Side-chain replacements in a minibinder against a YdhG-like protein

A loop tryptophan is the most distinctive residue of this site on the YdhG-like domain-containing protein from Litoreibacter, a surface otherwise rich in basic and small polar side chains. All structures and outcomes below are predictions, with no binding measurements behind them.

Target sequence: MTVALNDPPYDVEAAFAALSPEVALALRSVRTQILRTAQELEGVGPIHETLKWGEPAYLTQSPKSGTTLRLGQVGGSAAIFVPCSTTIIEDARAIFGDVSDLSGKRGLILGGDGQMLDHVIRAALTYHSRKRVSGATRGGPDRR

Starting 63-residue binder: NHPNESPEEREERLEEKAEDLEILIEDILDFLSFRDAKGTVTRGEFAAQMRKFAARRIRILAQ

This is the structural model for those sequences.
Amino acid sequence: MTVALNDPPYDVEAAFAALSPEVALALRSVRTQILRTAQELEGVGPIHETLKWGEPAYLTQSPKSGTTLRLGQVGGSAAIFVPCSTTIIEDARAIFGDVSDLSGKRGLILGGDGQMLDHVIRAALTYHSRKRVSGATRGGPDRR
Amino acid sequence: NHPNESPEEREERLEEKAEDLEILIEDILDFLSFRDAKGTVTRGEFAAQMRKFAARRIRILAQ
């Protein structure tokens, strides 16, 4: 299965074009992986591609199944970011170990383990739908 | 505001509002982390972004 991916909006394309060729190549590859993964996952709708703080960002909208993935750099190395308030990086650390590719609570430095990248993308795209199911099963007050 | 809302419709609306507020909080914290890492956000830019977040909160609560 491959459905043709839309080109980035002009402002997002400009953000990629402003990066060094090596970083841009890596981040465009991650862009493709995000968009393809969203097409494959059940319950993830079309992705809204935009800029957050001047950096390419990928948002779920209909439904709001996940959290934001943002593409950028850590110390000149291509990286992906998730909001630091999520558990995504902490969960990845529990699965894959405390490796240097995982940066704080917010980031994954690219170029290492492809399994970690796949995990972080999937976790982000389903973060709130997974959380909603967990919340519903935890017996919170709003279930009454 | 919602006089003919069923209990099921009310629950769905409140869940959507809660999701929107959670995502707003995520965006605020992501912006703060970005600002701390970059160090190039001016006080004016920071204030403008905070006002945008506040406006978004108001819109979500009004739903």

The binder's first helix lies across the site, presenting mostly acidic residues to target Arg132, His128, Lys64, Lys52 and Arg70, and phenylalanines to target Trp53. Each step makes replacements in the working design, the best binder so far, and is compared with it.

Step 1. F31R puts arginine in place of a first-helix ring that rests against target Trp53. Predicted affinity falls sharply, and Phe31 stays. The variant cannot be placed reliably; a positive charge is probably a poor substitute for aromatic packing on this basic surface.

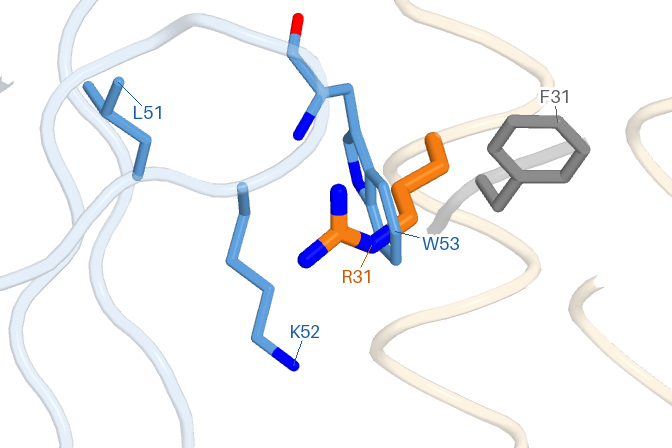
F31R overlaid on the earlier pose near target Lys52 and Trp53, with the old side chain gray, the new one orange and target residues blue. Dashes in these pictures mark polar contacts in a single prediction; the discussion ignores those that don't recur across predictions.

Step 2. S33Y enlarges a first-helix serine that only grazes target Cys84 and Arg106. The variant underperforms in silico and is dropped. Its binding geometry is uncertain, so crowding by the ring is only a possible cause.

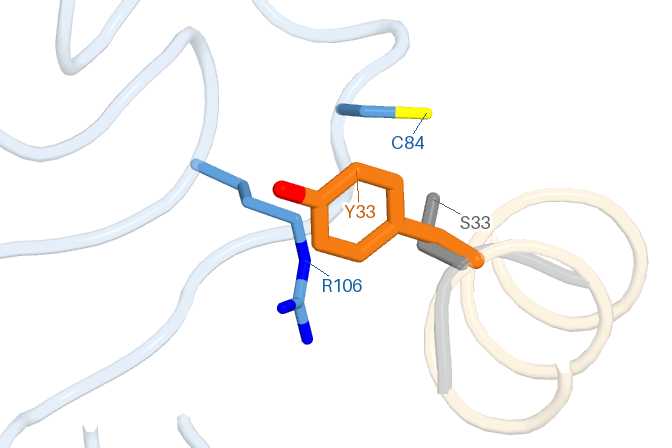
S33Y beside target Cys84 and Arg106.

Step 3. F31M and F34Y alter rings that both lie against target Trp53, with binder Phe34 also meeting target Glu55. The modelled interface deteriorates severely, and neither is kept. No dependable pose emerges. Losing the ring at position 31 may be responsible, but the effects are not separated.

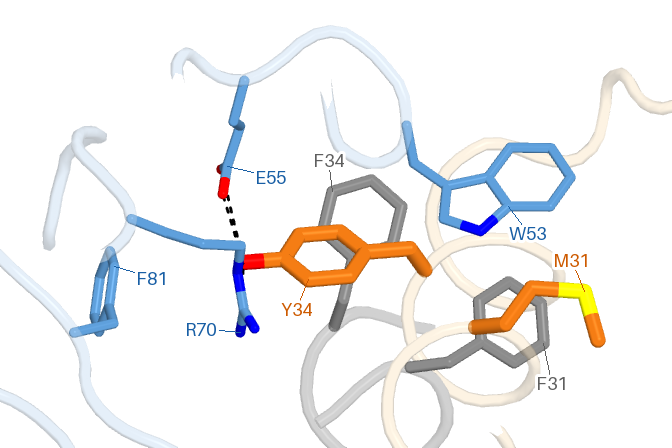
F31M and F34Y with target Trp53, Glu55, Arg70 and Phe81.

Step 4. L29S shortens a first-helix leucine that brushes target Cys84 and Ser85. Predicted affinity rises greatly, and L29S enters the working design. The serine hydrogen-bonds to target Ser85, and binder Glu26 gains packing against target Thr86. A small hydroxyl group apparently suits this polar loop, enough to outweigh lost salt bridges to target Lys131 and Glu55 and lost contact between binder Ile23 and target His128.

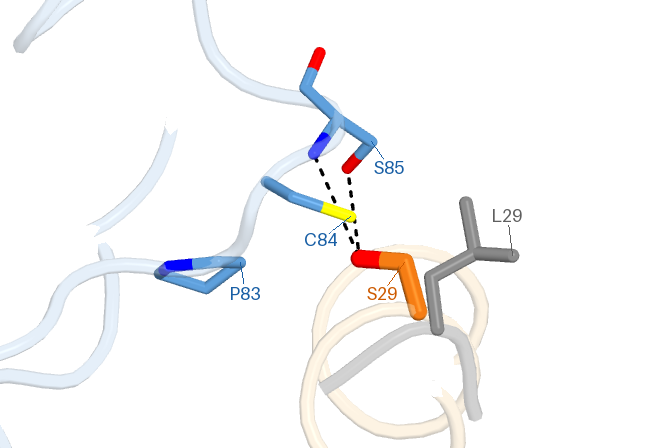
L29S beside target Pro83, Cys84 and Ser85.

Step 5. S33G removes the side chain near target Cys84 and Arg106, while E45Q neutralizes a second-helix residue with no lasting target contact. The modelled interaction gets much weaker, and both are discarded. The complex is too uncertain to interpret. Glycine may loosen the helix here, though a cost from E45Q cannot be excluded.

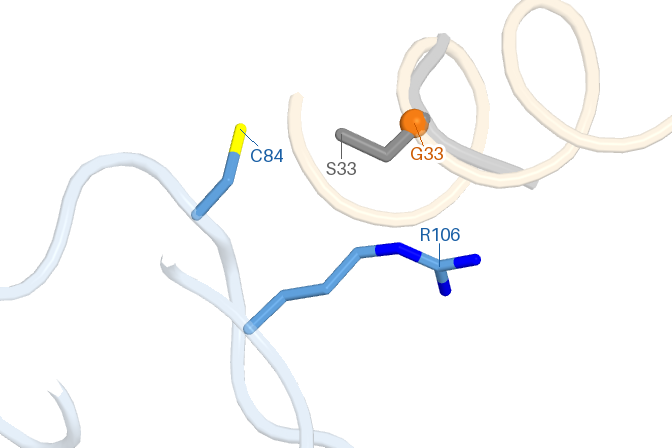
S33G overlaid on the earlier pose near target Cys84 and Arg106.

Step 6. E19Y replaces a first-helix glutamate salt-bridged to target Arg132, and S33Y again changes the serine near target Cys84 and Arg106. The pair underperforms badly in silico and is set aside. Binder Tyr19 lies against target Lys64 and His128 and hydrogen-bonds to Thr60 and the Gly66 backbone, while binder Tyr33 meets target Arg106. However, binder Ser29 loses its bond to target Ser85, and binder Phe34 leaves target Glu55. The bulky rings may gain their contacts by unseating better ones.

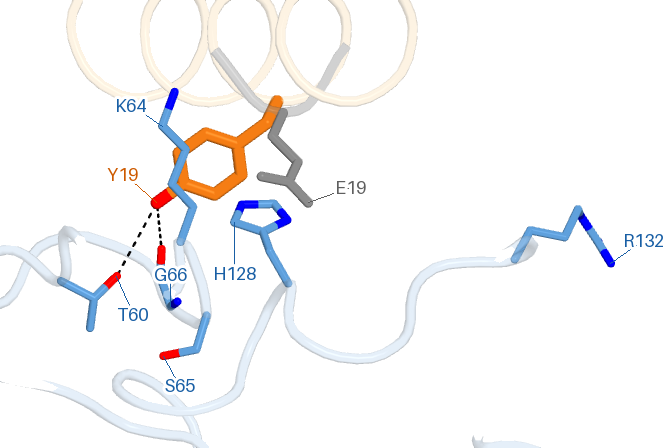
E19Y among target Thr60, Lys64, Gly66, His128 and Arg132.

Step 7. E22K reverses a first-helix charge lying against target His128, and F34Y adds a hydroxyl to the ring touching target Trp53, Glu55 and Arg70. Predicted affinity falls, leaving the working design unchanged. Binder Lys22 still meets target His128, and binder Tyr34 adds a hydrogen bond to the target Trp53 backbone, but no longer packs against Arg70. Binder Ser29 again loses its bond to target Ser85. That loss, or added positive charge near a basic patch, could explain the result.

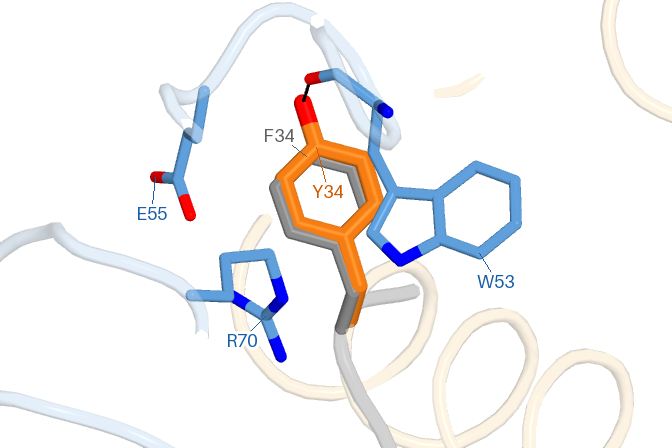
F34Y with target Trp53, Glu55 and Arg70.

Step 8. E19L exchanges the glutamate paired with target Arg132 for leucine. The modelled interface improves, and the replacement is carried forward. Binder Leu19 settles against target His128, as does binder Ile23. Nonpolar packing around this histidine seems worth more than a salt bridge, for which water competes.

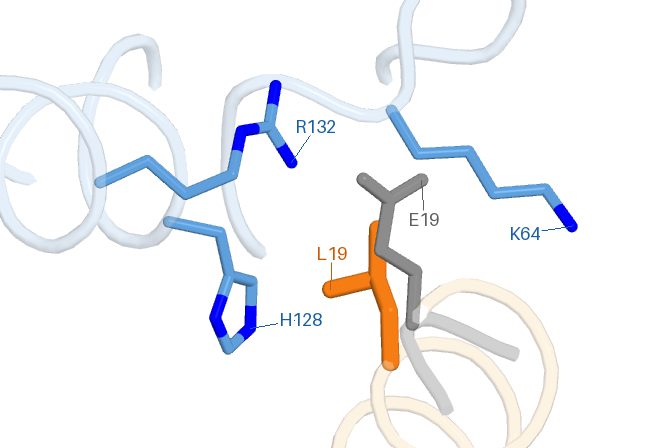
E19L near target Lys64, His128 and Arg132.

Step 9. I25G removes a first-helix side chain that skims target Ser85, and F31Y adds a hydroxyl to the ring on target Trp53. The modelled interaction gets stronger, so both join the working design. Binder Tyr31 keeps the ring contact, and Gly25 remains peripheral. Around target Trp53, binder Gln49 switches from packing to hydrogen bonding and binder Asp30 does the reverse, while binder Phe34 leaves target Arg70. This arrangement may fit the tryptophan better, but neither replacement can be credited alone.

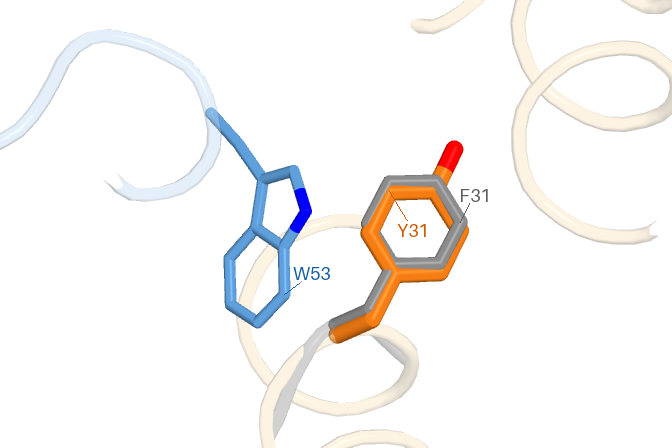
F31Y beside target Trp53.

Step 10. Y31L substitutes a branched aliphatic side chain for the ring on target Trp53. Predicted affinity falls, and Tyr31 is retained. Leucine still touches the tryptophan, but binder Asp30 and Gln49 revert to their earlier roles, and binder Glu22 loses a hydrogen bond to target His128. A flat ring probably matches the indole better.

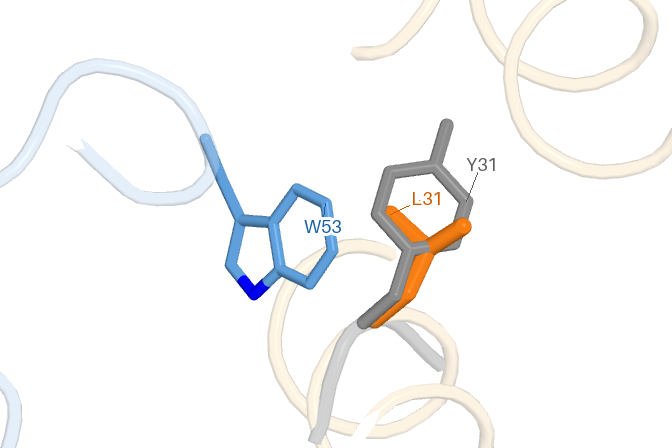
Y31L beside target Trp53.

Step 11. L19D places a short acid where leucine rests on target His128. The modelled interface deteriorates markedly, so Leu19 stays. Aspartate restores the salt bridge to target Arg132, but hydrogen bonds from binder Glu22 to target His128 and from binder Ser29 to the target Ser85 backbone disappear. Charge pairing again seems a poor trade for nonpolar packing here.

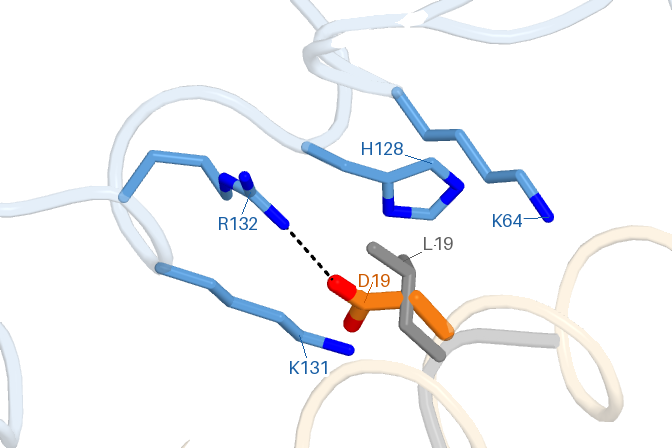
L19D with target Lys64, His128, Lys131 and Arg132.

Step 12. E26M replaces a central first-helix glutamate that hydrogen-bonds to target Thr67 and His128 and nestles against Pro83 and Thr86. Predicted affinity falls steeply, and the replacement is rejected. No trustworthy placement is found. Methionine has similar reach, which suggests that the carboxylate's hydrogen bonds are what is missed.

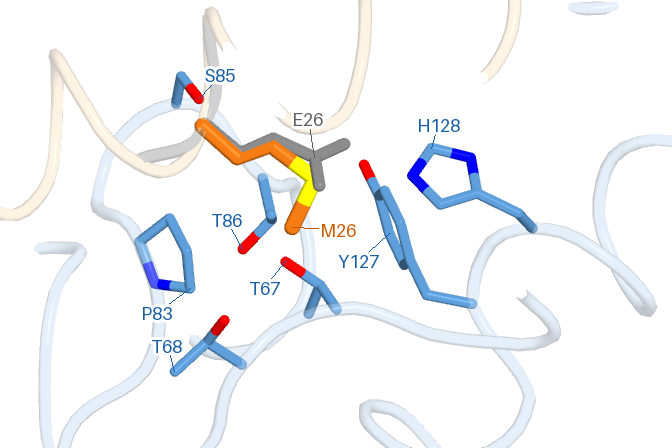
E26M overlaid on the earlier pose among target Thr67, Pro83, Thr86 and His128.

Step 13. S29A removes the hydroxyl bonded to target Ser85, and F53A trims a second-helix ring in marginal contact with target Trp53. The variant underperforms by a wide margin in silico and is not kept. Binder Ala29 only brushes target Cys84 and Ser85, binder Ala53 makes no persistent contact, and binder Glu22 and Gln49 lose their hydrogen bonds to the target. The missing hydroxyl is a plausible cause, although the phenylalanine may also support the binder's fold.

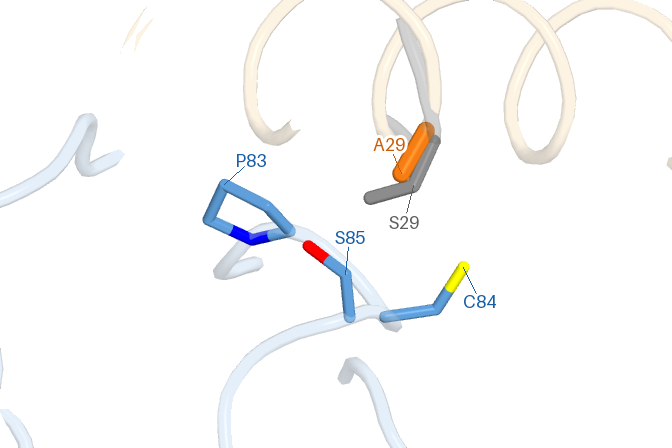
S29A beside target Pro83, Cys84 and Ser85.

Step 14. E26S shortens the glutamate bonded to target Thr67 and His128, while Y31V removes the ring on target Trp53. The modelled interaction gets far weaker, and the working design stands. The binder's position is unresolved. Both side chains are probably too short for their former partners, though their shares of the loss are unknown.

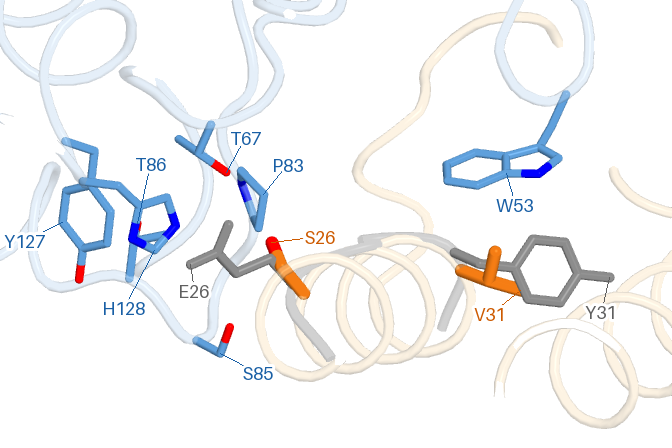
E26S and Y31V overlaid on the earlier pose with target Trp53, Thr67, Pro83 and His128.

Step 15. L19H introduces a polar ring in place of the leucine on target His128. A large fall in predicted affinity follows, and leucine is kept. Binder His19 touches target Lys64 and His128, but binder Ile23 loses both, and binder Glu22 loses its hydrogen bond to target His128. The ring appears to make its contacts at its neighbours' expense.

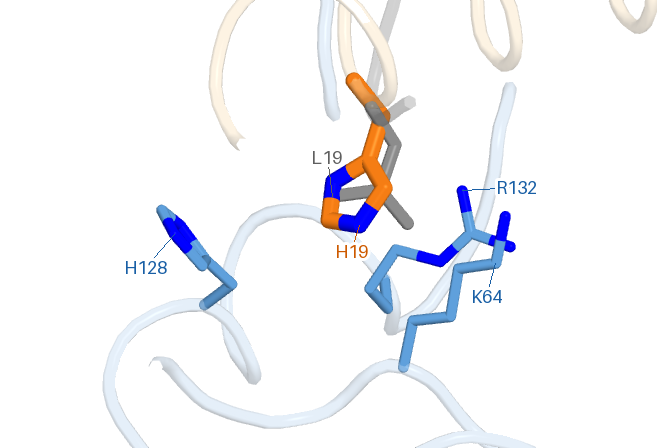
L19H near target Lys64, His128 and Arg132.

Step 16. D27E lengthens a first-helix acid that pairs with target Lys52 and hydrogen-bonds to Thr68. Predicted affinity is essentially unchanged, and Asp27 remains. The salt bridge survives, whereas the Thr68 bond and the bond from binder Glu22 to target His128 do not. Charge may matter more here than exact length.

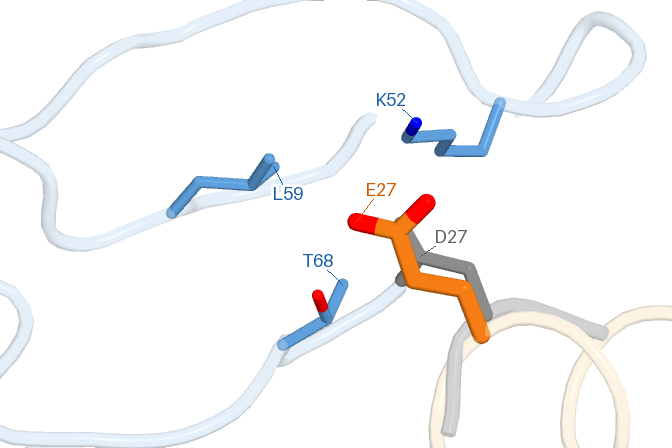
D27E with target Lys52, Leu59 and Thr68.

Step 17. D20E extends the first-helix acid salt-bridged to target Lys64. The variant performs about equally in silico, so Asp20 stays. Glutamate preserves the bridge, and both it and binder Leu19 pack against that lysine. The flexible lysine presumably accommodates either acid.

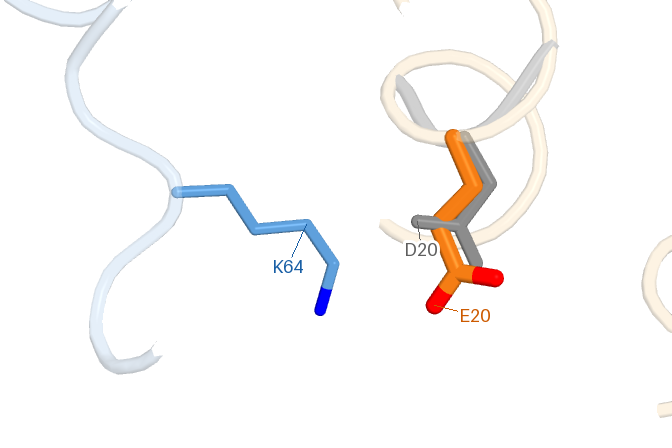
D20E beside target Lys64.

Step 18. E26T puts a short, branched residue in place of the glutamate bonded to target Thr67 and His128. The modelled interface deteriorates greatly, and Glu26 is retained. Threonine keeps only the packing against target Pro83. The position appears to need both reach and a hydrogen-bonding tip.

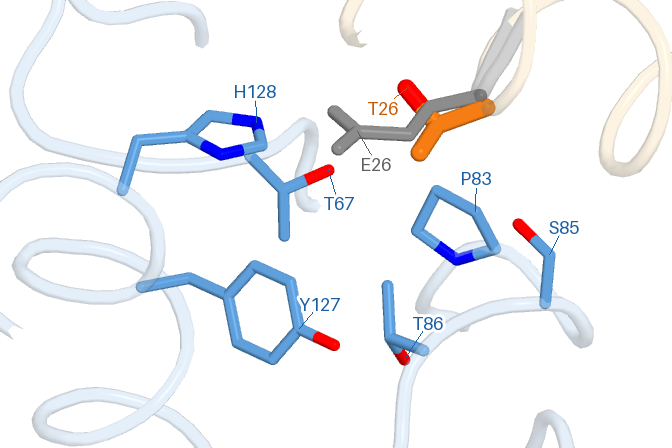
E26T among target Thr67, Pro83, Thr86 and His128.

The best design overall is the working design from step 9, carrying E19L, I25G, L29S and F31Y. It far outperforms the starting binder in silico, and its interface is predicted with confidence.

Final sequence: NHPNESPEEREERLEEKALDLEILGEDISDYLSFRDAKGTVTRGEFAAQMRKFAARRIRILAQ

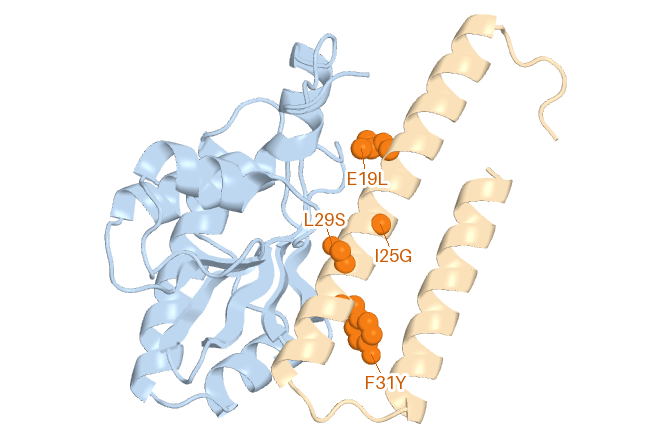
The final complex, with the target pale blue, the binder pale orange and side chains that differ from the start as orange spheres.

The predictions favor a helix with glutamate at position 26, reaching target Thr67 and His128, and serine at 29, bonded to target Ser85. At one end, they favor leucine at 19, which joins binder Ile23 and Glu22 against target His128. At the other, they favor an aromatic ring at 31 against target Trp53, which binder Phe34 and Gln49 also contact. Tyrosine at 31 comes out ahead of phenylalanine, but is compared only together with glycine at 25. Either acid serves at positions 20 and 27, opposite target Lys64 and Lys52. Binder Asp30 pairs with target Arg70, though no alternative is tested.

The predictions disfavor shortening or neutralizing position 26, removing the ring at 31, placing an acid or polar ring at 19, and putting tyrosine at 33. Extra salt bridges or ring contacts tend to bring no predicted gain when they disturb the hydrogen bonding at target Ser85 or the packing around target His128.